Side-chain swaps in a nanobody against a Listeria chagasin-domain protein

The target was the proteinase inhibitor I42 chagasin domain-containing protein from Listeria, or possibly one domain of it.

Target sequence: MSSKTVNNISVNPIKDNFFLQTDQGVTISFSNREKFNIDPKLRVEKYNSNTKKWVPVKGLIDDESGLIAGGNEKTTYYFKYWFSGIGTYRIYFEFWNSSTRKKASSLTTSTFFIK

Starting nanobody, numbered sequentially along the chain: EVQLVESGGGLVQAGGSLRLSCAASGSFTLGSKLRWYRQAPGKQRELVASISDDDDTNYVDSVKGRFTISRDNAENTLYLQMNSLKPEDTAVYYCWDRGYGRPGSGYWGQGTQVTVSS

Co-folded model of the target and the binder:
Amino acid sequence: MSSKTVNNISVNPIKDNFFLQTDQGVTISFSNREKFNIDPKLRVEKYNSNTKKWVPVKGLIDDESGLIAGGNEKTTYYFKYWFSGIGTYRIYFEFWNSSTRKKASSLTTSTFFIK
Amino acid sequence: EVQLVESGGGLVQAGGSLRLSCAASGSFTLGSKLRWYRQAPGKQRELVASISDDDDTNYVDSVKGRFTISRDNAENTLYLQMNSLKPEDTAVYYCWDRGYGRPGSGYWGQGTQVTVSS
């Protein structure tokens, strides 16, 4: 697993492999080094090995739990709502400034697996 | 039906302490991402403190060093220890659990009043 950083916001799936039998969902660790709260929007993408393309599971969705200015948080994206079963995934995030309501940055996580 | 129930609020003198608790009804297990919010009269509800996975805690600057968020998984309870209370801390305090489902499926308590007199 590897951390990705854009504009003082770091994103890291806490592990490479998440298991349907033992995990509740995919847990993402965030570090928000900005001086403003962040409202994330996310699009979970599943890899289709037949077409070799990343396919959205759902469209871009507000998380509705913000990232605290200067804070560290973990968010669990539970399997039943956010994902479509066993597979290879990544998450595209948009990070919106809560005060100005403008997009501050975006990034896509490293690849992770649900098994 | 899930209900989050806050307790421990009340009237306290400035400089005093209160411990707020938030428990879930029934067999509901509190999630991994929990927060305390507060709302003073005529003001917007604001974040006070957050805890995720027992080890990531965050506080707004106005309460740092005075308030401590914690959870007890065995008791299935979220806490807010409030020390060195100021009149500016007067508000209705709400617990919030992000939940396990779709966006907007989180759970709010009904709130507990904290009043700090000078």

All structures here were computed rather than measured, so every effect on binding is a prediction.

The first design carried S52N in CDR2 and was predicted to bind worse than the starting nanobody, which remained the template. Ser52 had rested against the target's Lys74 and hydrogen-bonded to its backbone, whereas asparagine hardly reached it. The binder's nearby Asp53 and Asp56 also lost packing, suggesting that the small serine let this loop sit closer.

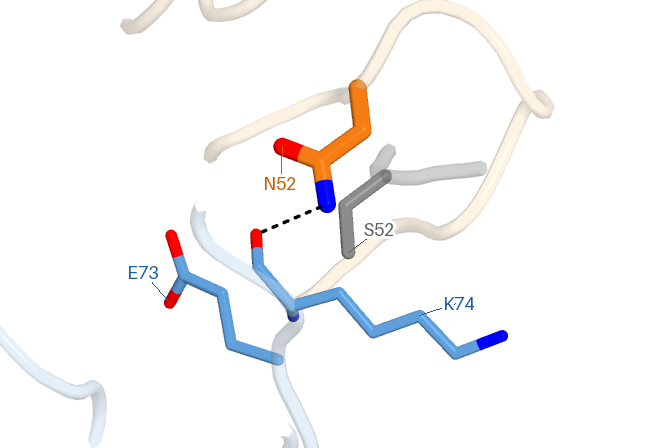
S52N beside target Glu73 and Lys74, with the old side chain in gray, the new one in orange and target residues in blue. Throughout, dashed lines are the polar contacts of just the one model drawn; the description keeps to bonds found in a majority of the models.

R98K, in CDR3, was predicted to be harmful. Lysine kept the salt bridge to target Asp63 and the packing on Ser65 and Thr75, but lost arginine's hydrogen bonds to Ser65 and the Thr76 backbone. A new bond to the Asp63 backbone apparently did not compensate. Arginine's broad guanidinium group can bridge more partners than a single amine.

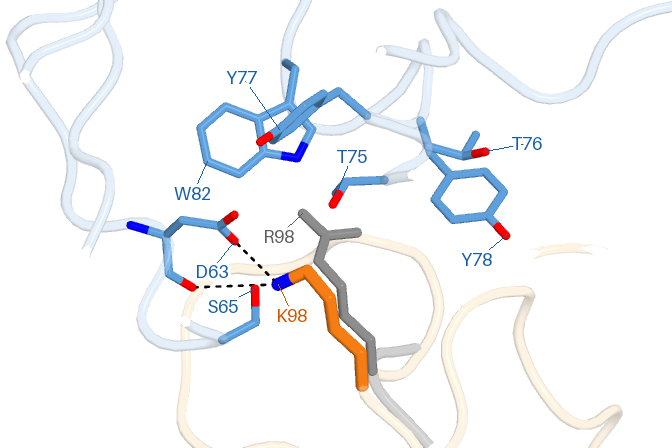
R98K with target Asp63, Ser65, Thr75 and Thr76.

A design combining S32D and R35N in CDR1 with R102A in CDR3 was predicted to bind better and became the template. Asp32 gained a hydrogen bond to target Tyr78, which serine had only grazed. Asn35 gave up arginine's salt bridge to target Glu73 and its bond to the Gly66 backbone, where the binder's Lys33 now bonded instead. Ala102 still lay against target Tyr81, and framework Leu47 gained contacts with target Asn37 and Gly66. Shedding two long side chains may have let the binder settle differently, but no single swap could be credited.

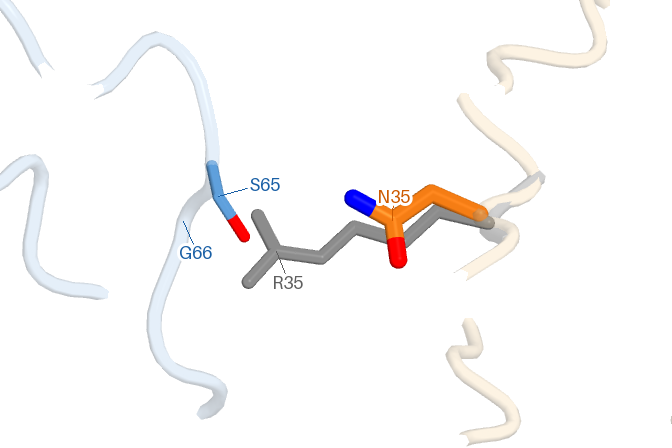
R35N near target Ser65 and Gly66, with the old binder laid onto the new pose.

A102T was predicted to be harmless, with no real gain, and alanine stayed. Threonine leaned on target Trp82 in place of Tyr81, while the binder's Pro103 lost its own contact with Trp82. Contacts on this aromatic helix seemed mostly to have been traded.

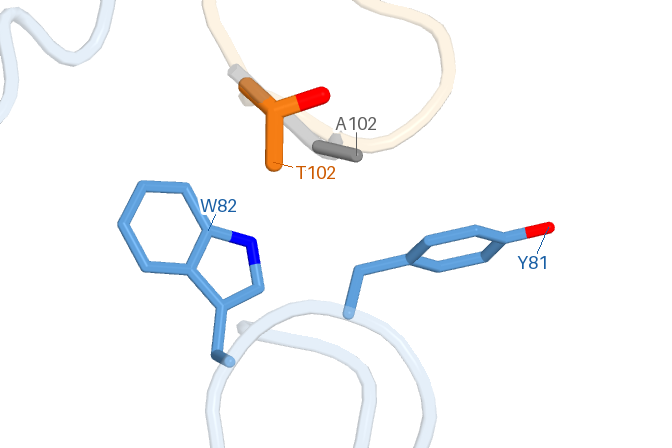
A102T beside target Tyr81 and Trp82.

With K33P in CDR1 and N58Y in CDR2, the nanobody was predicted to bind far worse. In the template, Lys33 paired with target Glu73 and hydrogen-bonded to Ser65 and the Gly66 backbone, while the binder's Asn58 lay on target Ile68 and Gly71 and bonded to the Asn72 backbone. Proline could supply none of lysine's polar bonds, but the new complex could not be modelled reliably, leaving each swap's share unknown.

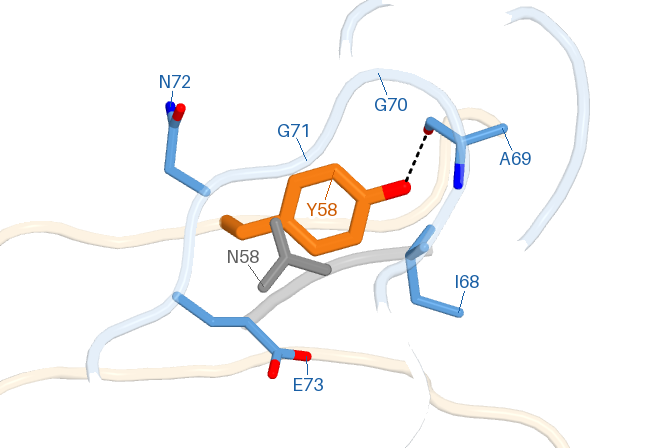
N58Y by the target stretch from Ile68 to Glu73.

Together, D32Q, N58Y and R98K were predicted to be very harmful. Gln32 lost the hydrogen bond to target Tyr78, Tyr58 the one to the target's Asn72 backbone, and Lys98 the one to its Thr76 backbone. Lysine formed a salt bridge with target Asp63, which seemed a poor return for these losses.

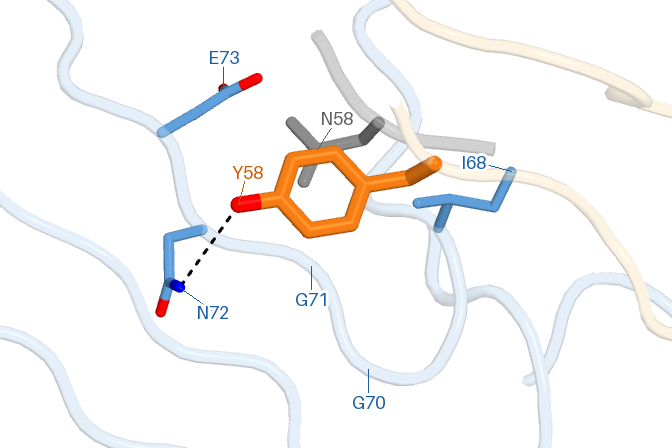
N58Y with target Ile68, Gly71, Asn72 and Glu73.

The CDR2 swaps S50T and Y59F were predicted to leave binding about the same and were not kept. Ser50 had scarcely met target Ile68 and Glu73, while threonine touched both and hydrogen-bonded to the glutamate. Phe59, like the tyrosine before it, only brushed target Ile68. The binder's Lys33 lost its bond to the target's Gly66 backbone, perhaps offsetting the gains.

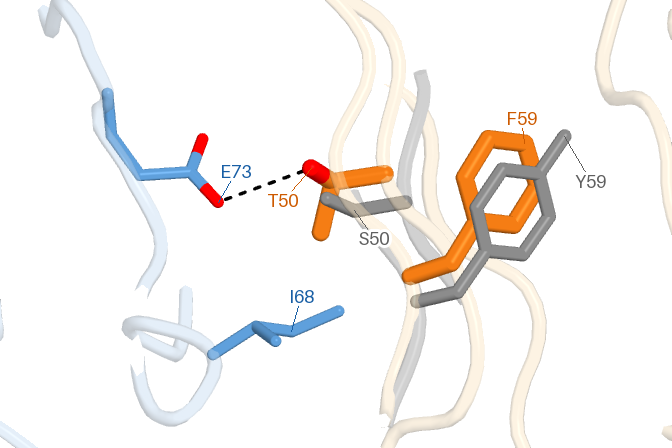
S50T and Y59F near target Ile68 and Glu73.

N58Y on its own was predicted to bind far worse than the template. Here tyrosine kept the bond to the target's Asn72 backbone and extended its packing to Asn72 and Glu73, although the binder's Lys33 lost a hydrogen bond to target Ser65. The ring may have been too bulky to lie here without disturbing its neighbors. More contact did not mean a better design.

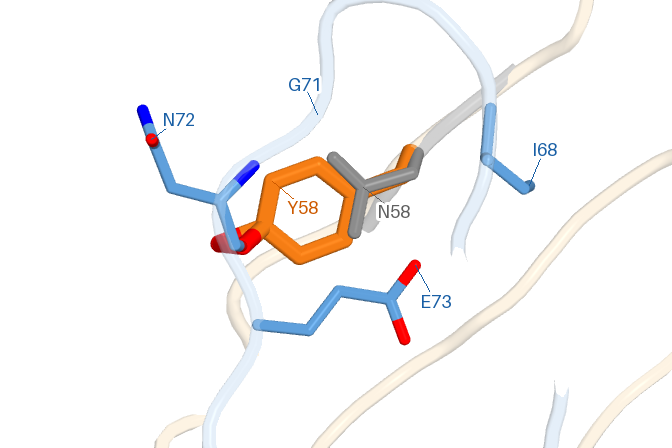
N58Y against target Ile68, Gly71, Asn72 and Glu73.

The swap R98I was predicted to be very harmful. Isoleucine sat against target Ser65 and Thr75, but its hydrocarbon side chain could not bond to the Thr76 backbone. The binder shifted, gaining contacts around target Thr76 and Tyr78 while its Trp96 came away from target Glu64 and Ser65. Lysine had also lost the Thr76 bond, which suggested that this link helped hold CDR3 in place.

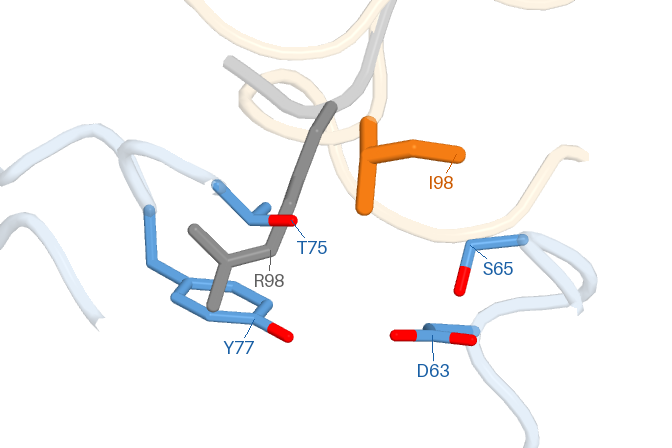
R98I near target Asp63, Ser65, Thr75 and Tyr77, with the old binder laid onto the new pose.

A design with N35R and the CDR3 swap Y100Q was predicted to bind worse. Arg35 recovered its links to target Glu73 and Gly66, and Gln100 added a hydrogen bond to target Tyr81 while staying packed against it. However, the binder's Lys33 lost its bonds to target Ser65 and Gly66. Arg35 and Lys33 may have competed for one site, though the effect of Gln100 could not be separated out.

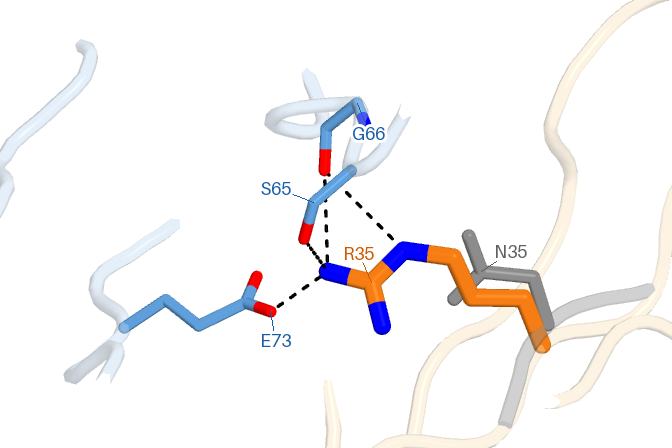
N35R with target Ser65, Gly66 and Glu73.

Y59W was predicted to be harmful. Tryptophan, like tyrosine, stayed at the fringe of target Ile68 and Ala69. Other CDR2 residues gained contacts and the binder's Pro103 lost its packing on target Trp82, but these scattered changes offered no clear explanation.

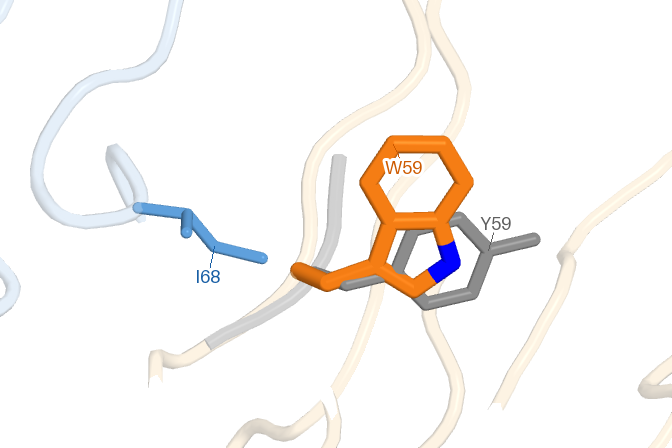
Y59W near target Ile68.

G104D, in CDR3, was predicted to be helpful, and this design became the template. Glycine had made little contact with target Glu64, and aspartate placed a second negative charge near it. That would normally be repulsive, so the contacts did not explain the gain. Replacing a flexible glycine might have steadied the loop.

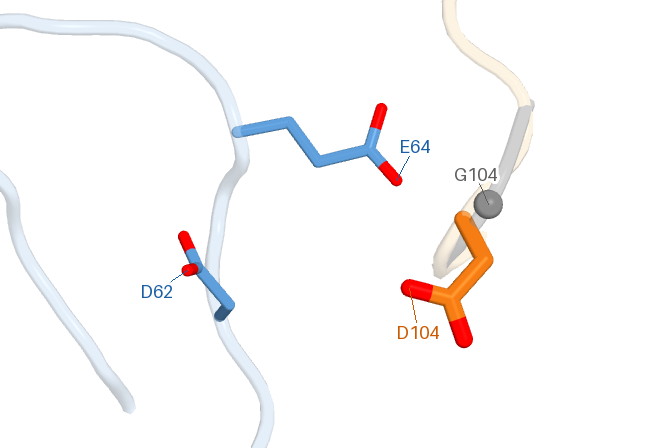
G104D near target Asp62 and Glu64.

Pairing S50K with the CDR3 swap W96G gave a design predicted to bind far worse, and no trustworthy arrangement of the complex emerged. Glycine removed the ring that had covered target Glu64 and Ser65, while lysine put a long chain where a small serine had faced target Ile68 and Glu73. Either change could have been responsible.

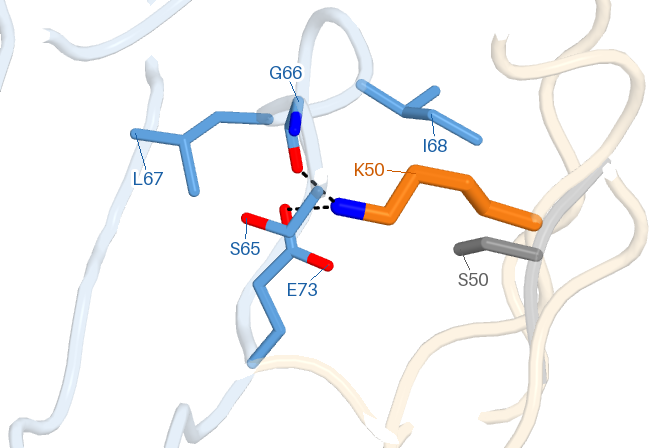
S50K by target Ser65 through Ile68 and Glu73.

S50W alone was predicted to be very harmful, and the binder again could not be placed with confidence. Since serine and threonine had been tolerated beside target Ile68 and Glu73, the likeliest reading was that position 50 had room only for a small side chain.

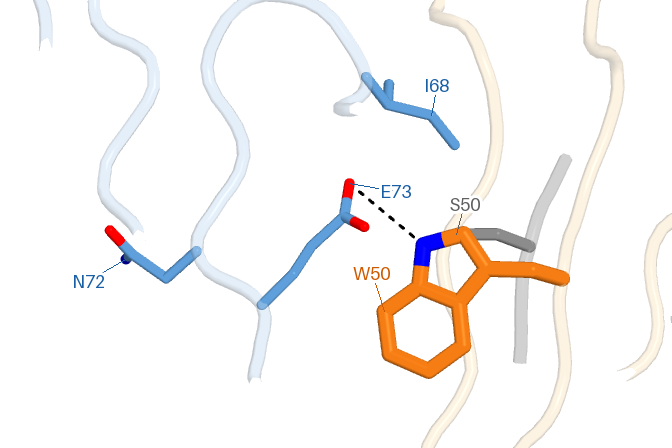
S50W with target Ile68, Asn72 and Glu73.

With Y59R, the nanobody was predicted to bind worse. Arginine came no more into contact with target Ile68 and Ala69 than tyrosine had. Farther off, the binder gained contacts with target Asp63 and Thr75 but lost hydrogen bonds from framework Gln44 to target Ser99 and from Gly106 to target Glu64. Nothing at position 59 itself accounted for the result.

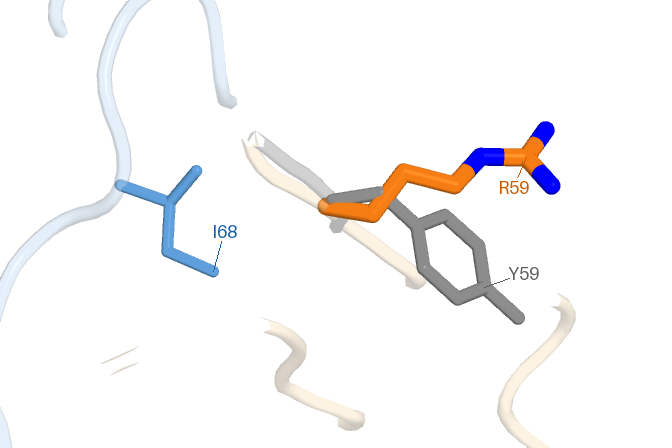
Y59R near target Ile68.

N58H was predicted to be harmful. Like tyrosine, histidine preserved the bond to the target's Asn72 backbone and spread its packing onto Asn72 and Glu73. The binder's distant Gln44 and Gly106 lost the same bonds as with Y59R, so a ring here may have nudged the whole nanobody out of position.

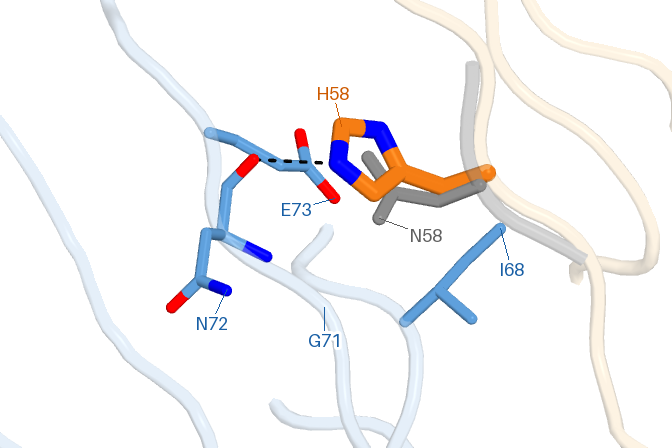
N58H against target Ile68, Gly71, Asn72 and Glu73.

The N58G design was predicted to bind far worse. Without a side chain, position 58 lost its bond to target Asn72 and nearly all its packing on Ile68 and Gly71. The binder's Ser52 and Asp56 engaged target Lys74, but its Gln44 let go of target Ser99 and Arg101. With both larger and smaller residues disfavored, asparagine appeared to offer a suitable size as well as a hydrogen bond.

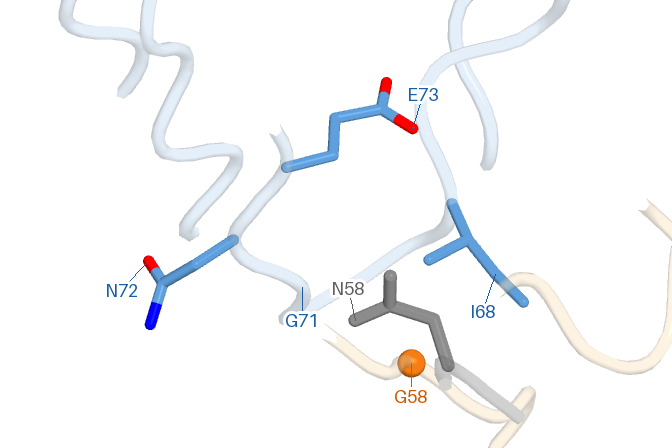
N58G with target Ile68, Gly71, Asn72 and Glu73.

Y100S and D104N together were predicted to be helpful, and both entered the template. Serine still touched target Tyr81, so that contact did not require a ring. Asn104 only skimmed target Glu64 but no longer brought a like charge near it. Relief of repulsion was a plausible reason for the gain, though neither swap was tested alone.

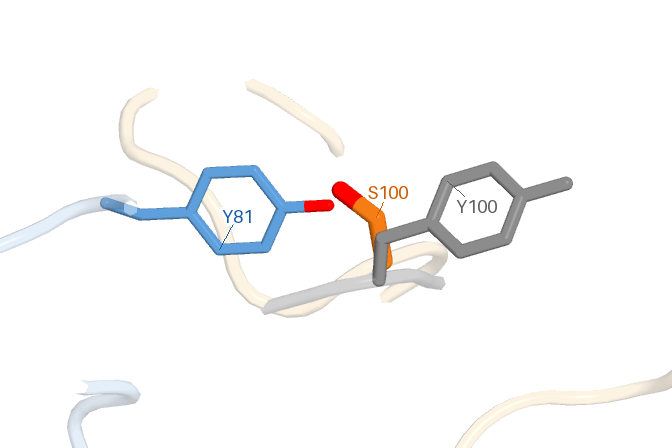
Y100S beside target Tyr81.

S105Q, in CDR3, was predicted to make no real difference and was not adopted. Both serine and glutamine made only marginal contact with target Glu64, so the longer side chain apparently found nothing new to hold.

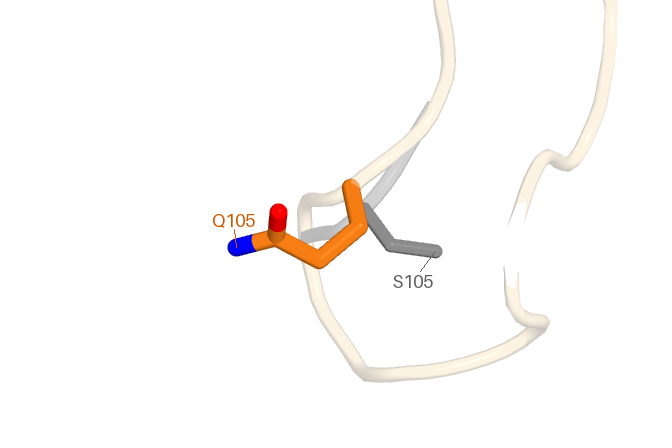
S105Q, with no target residue close enough to be drawn.

The best design overall carried S32D, R35N, Y100S, R102A and G104N, and was predicted to bind far better than the starting nanobody, with a confidently modelled interface.

Its sequence was: EVQLVESGGGLVQAGGSLRLSCAASGSFTLGDKLNWYRQAPGKQRELVASISDDDDTNYVDSVKGRFTISRDNAENTLYLQMNSLKPEDTAVYYCWDRGSGAPNSGYWGQGTQVTVSS

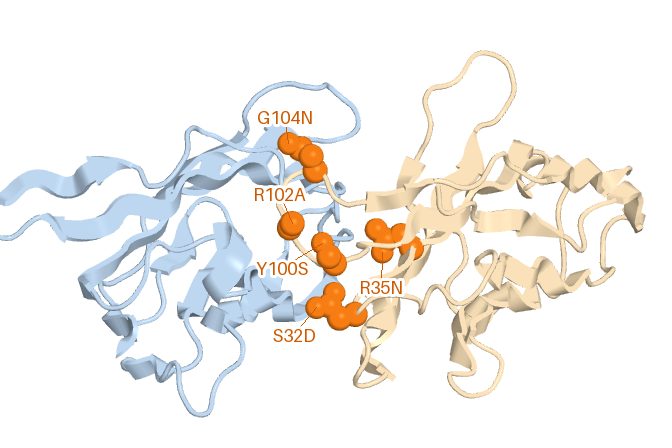
The whole final complex, with the target in pale blue, the binder in pale orange and side chains that differ from the start as orange spheres.

The predictions favored a binder that met the target's Glu64 to Ile68 loop and the following strand with well-placed polar side chains. The clearest preferences were arginine at 98, bonded to the target's Thr76 backbone, and asparagine at 58, fitted against target Ile68, Gly71 and Asn72. Lys33 offered a positive charge to target Glu73 and Trp96 a broad ring to target Glu64 and Ser65, though neither was swapped alone. Pro103 nestled against target Tyr81 and Trp82, and framework Tyr37, Gln44 and Leu47 widened the interface, but none of these was varied.

Around that core, the predictions favored Asp32, Asn35 and a small residue at 102 as one group, and Ser100 with a neutral Asn104 as another. They argued against rings or glycine at 58, lysine or isoleucine at 98, bulk at 50, tryptophan or arginine at 59, and, in the starting nanobody, asparagine at 52. Added contacts and salt bridges were a poor guide to predicted binding when they came at the cost of existing hydrogen bonds.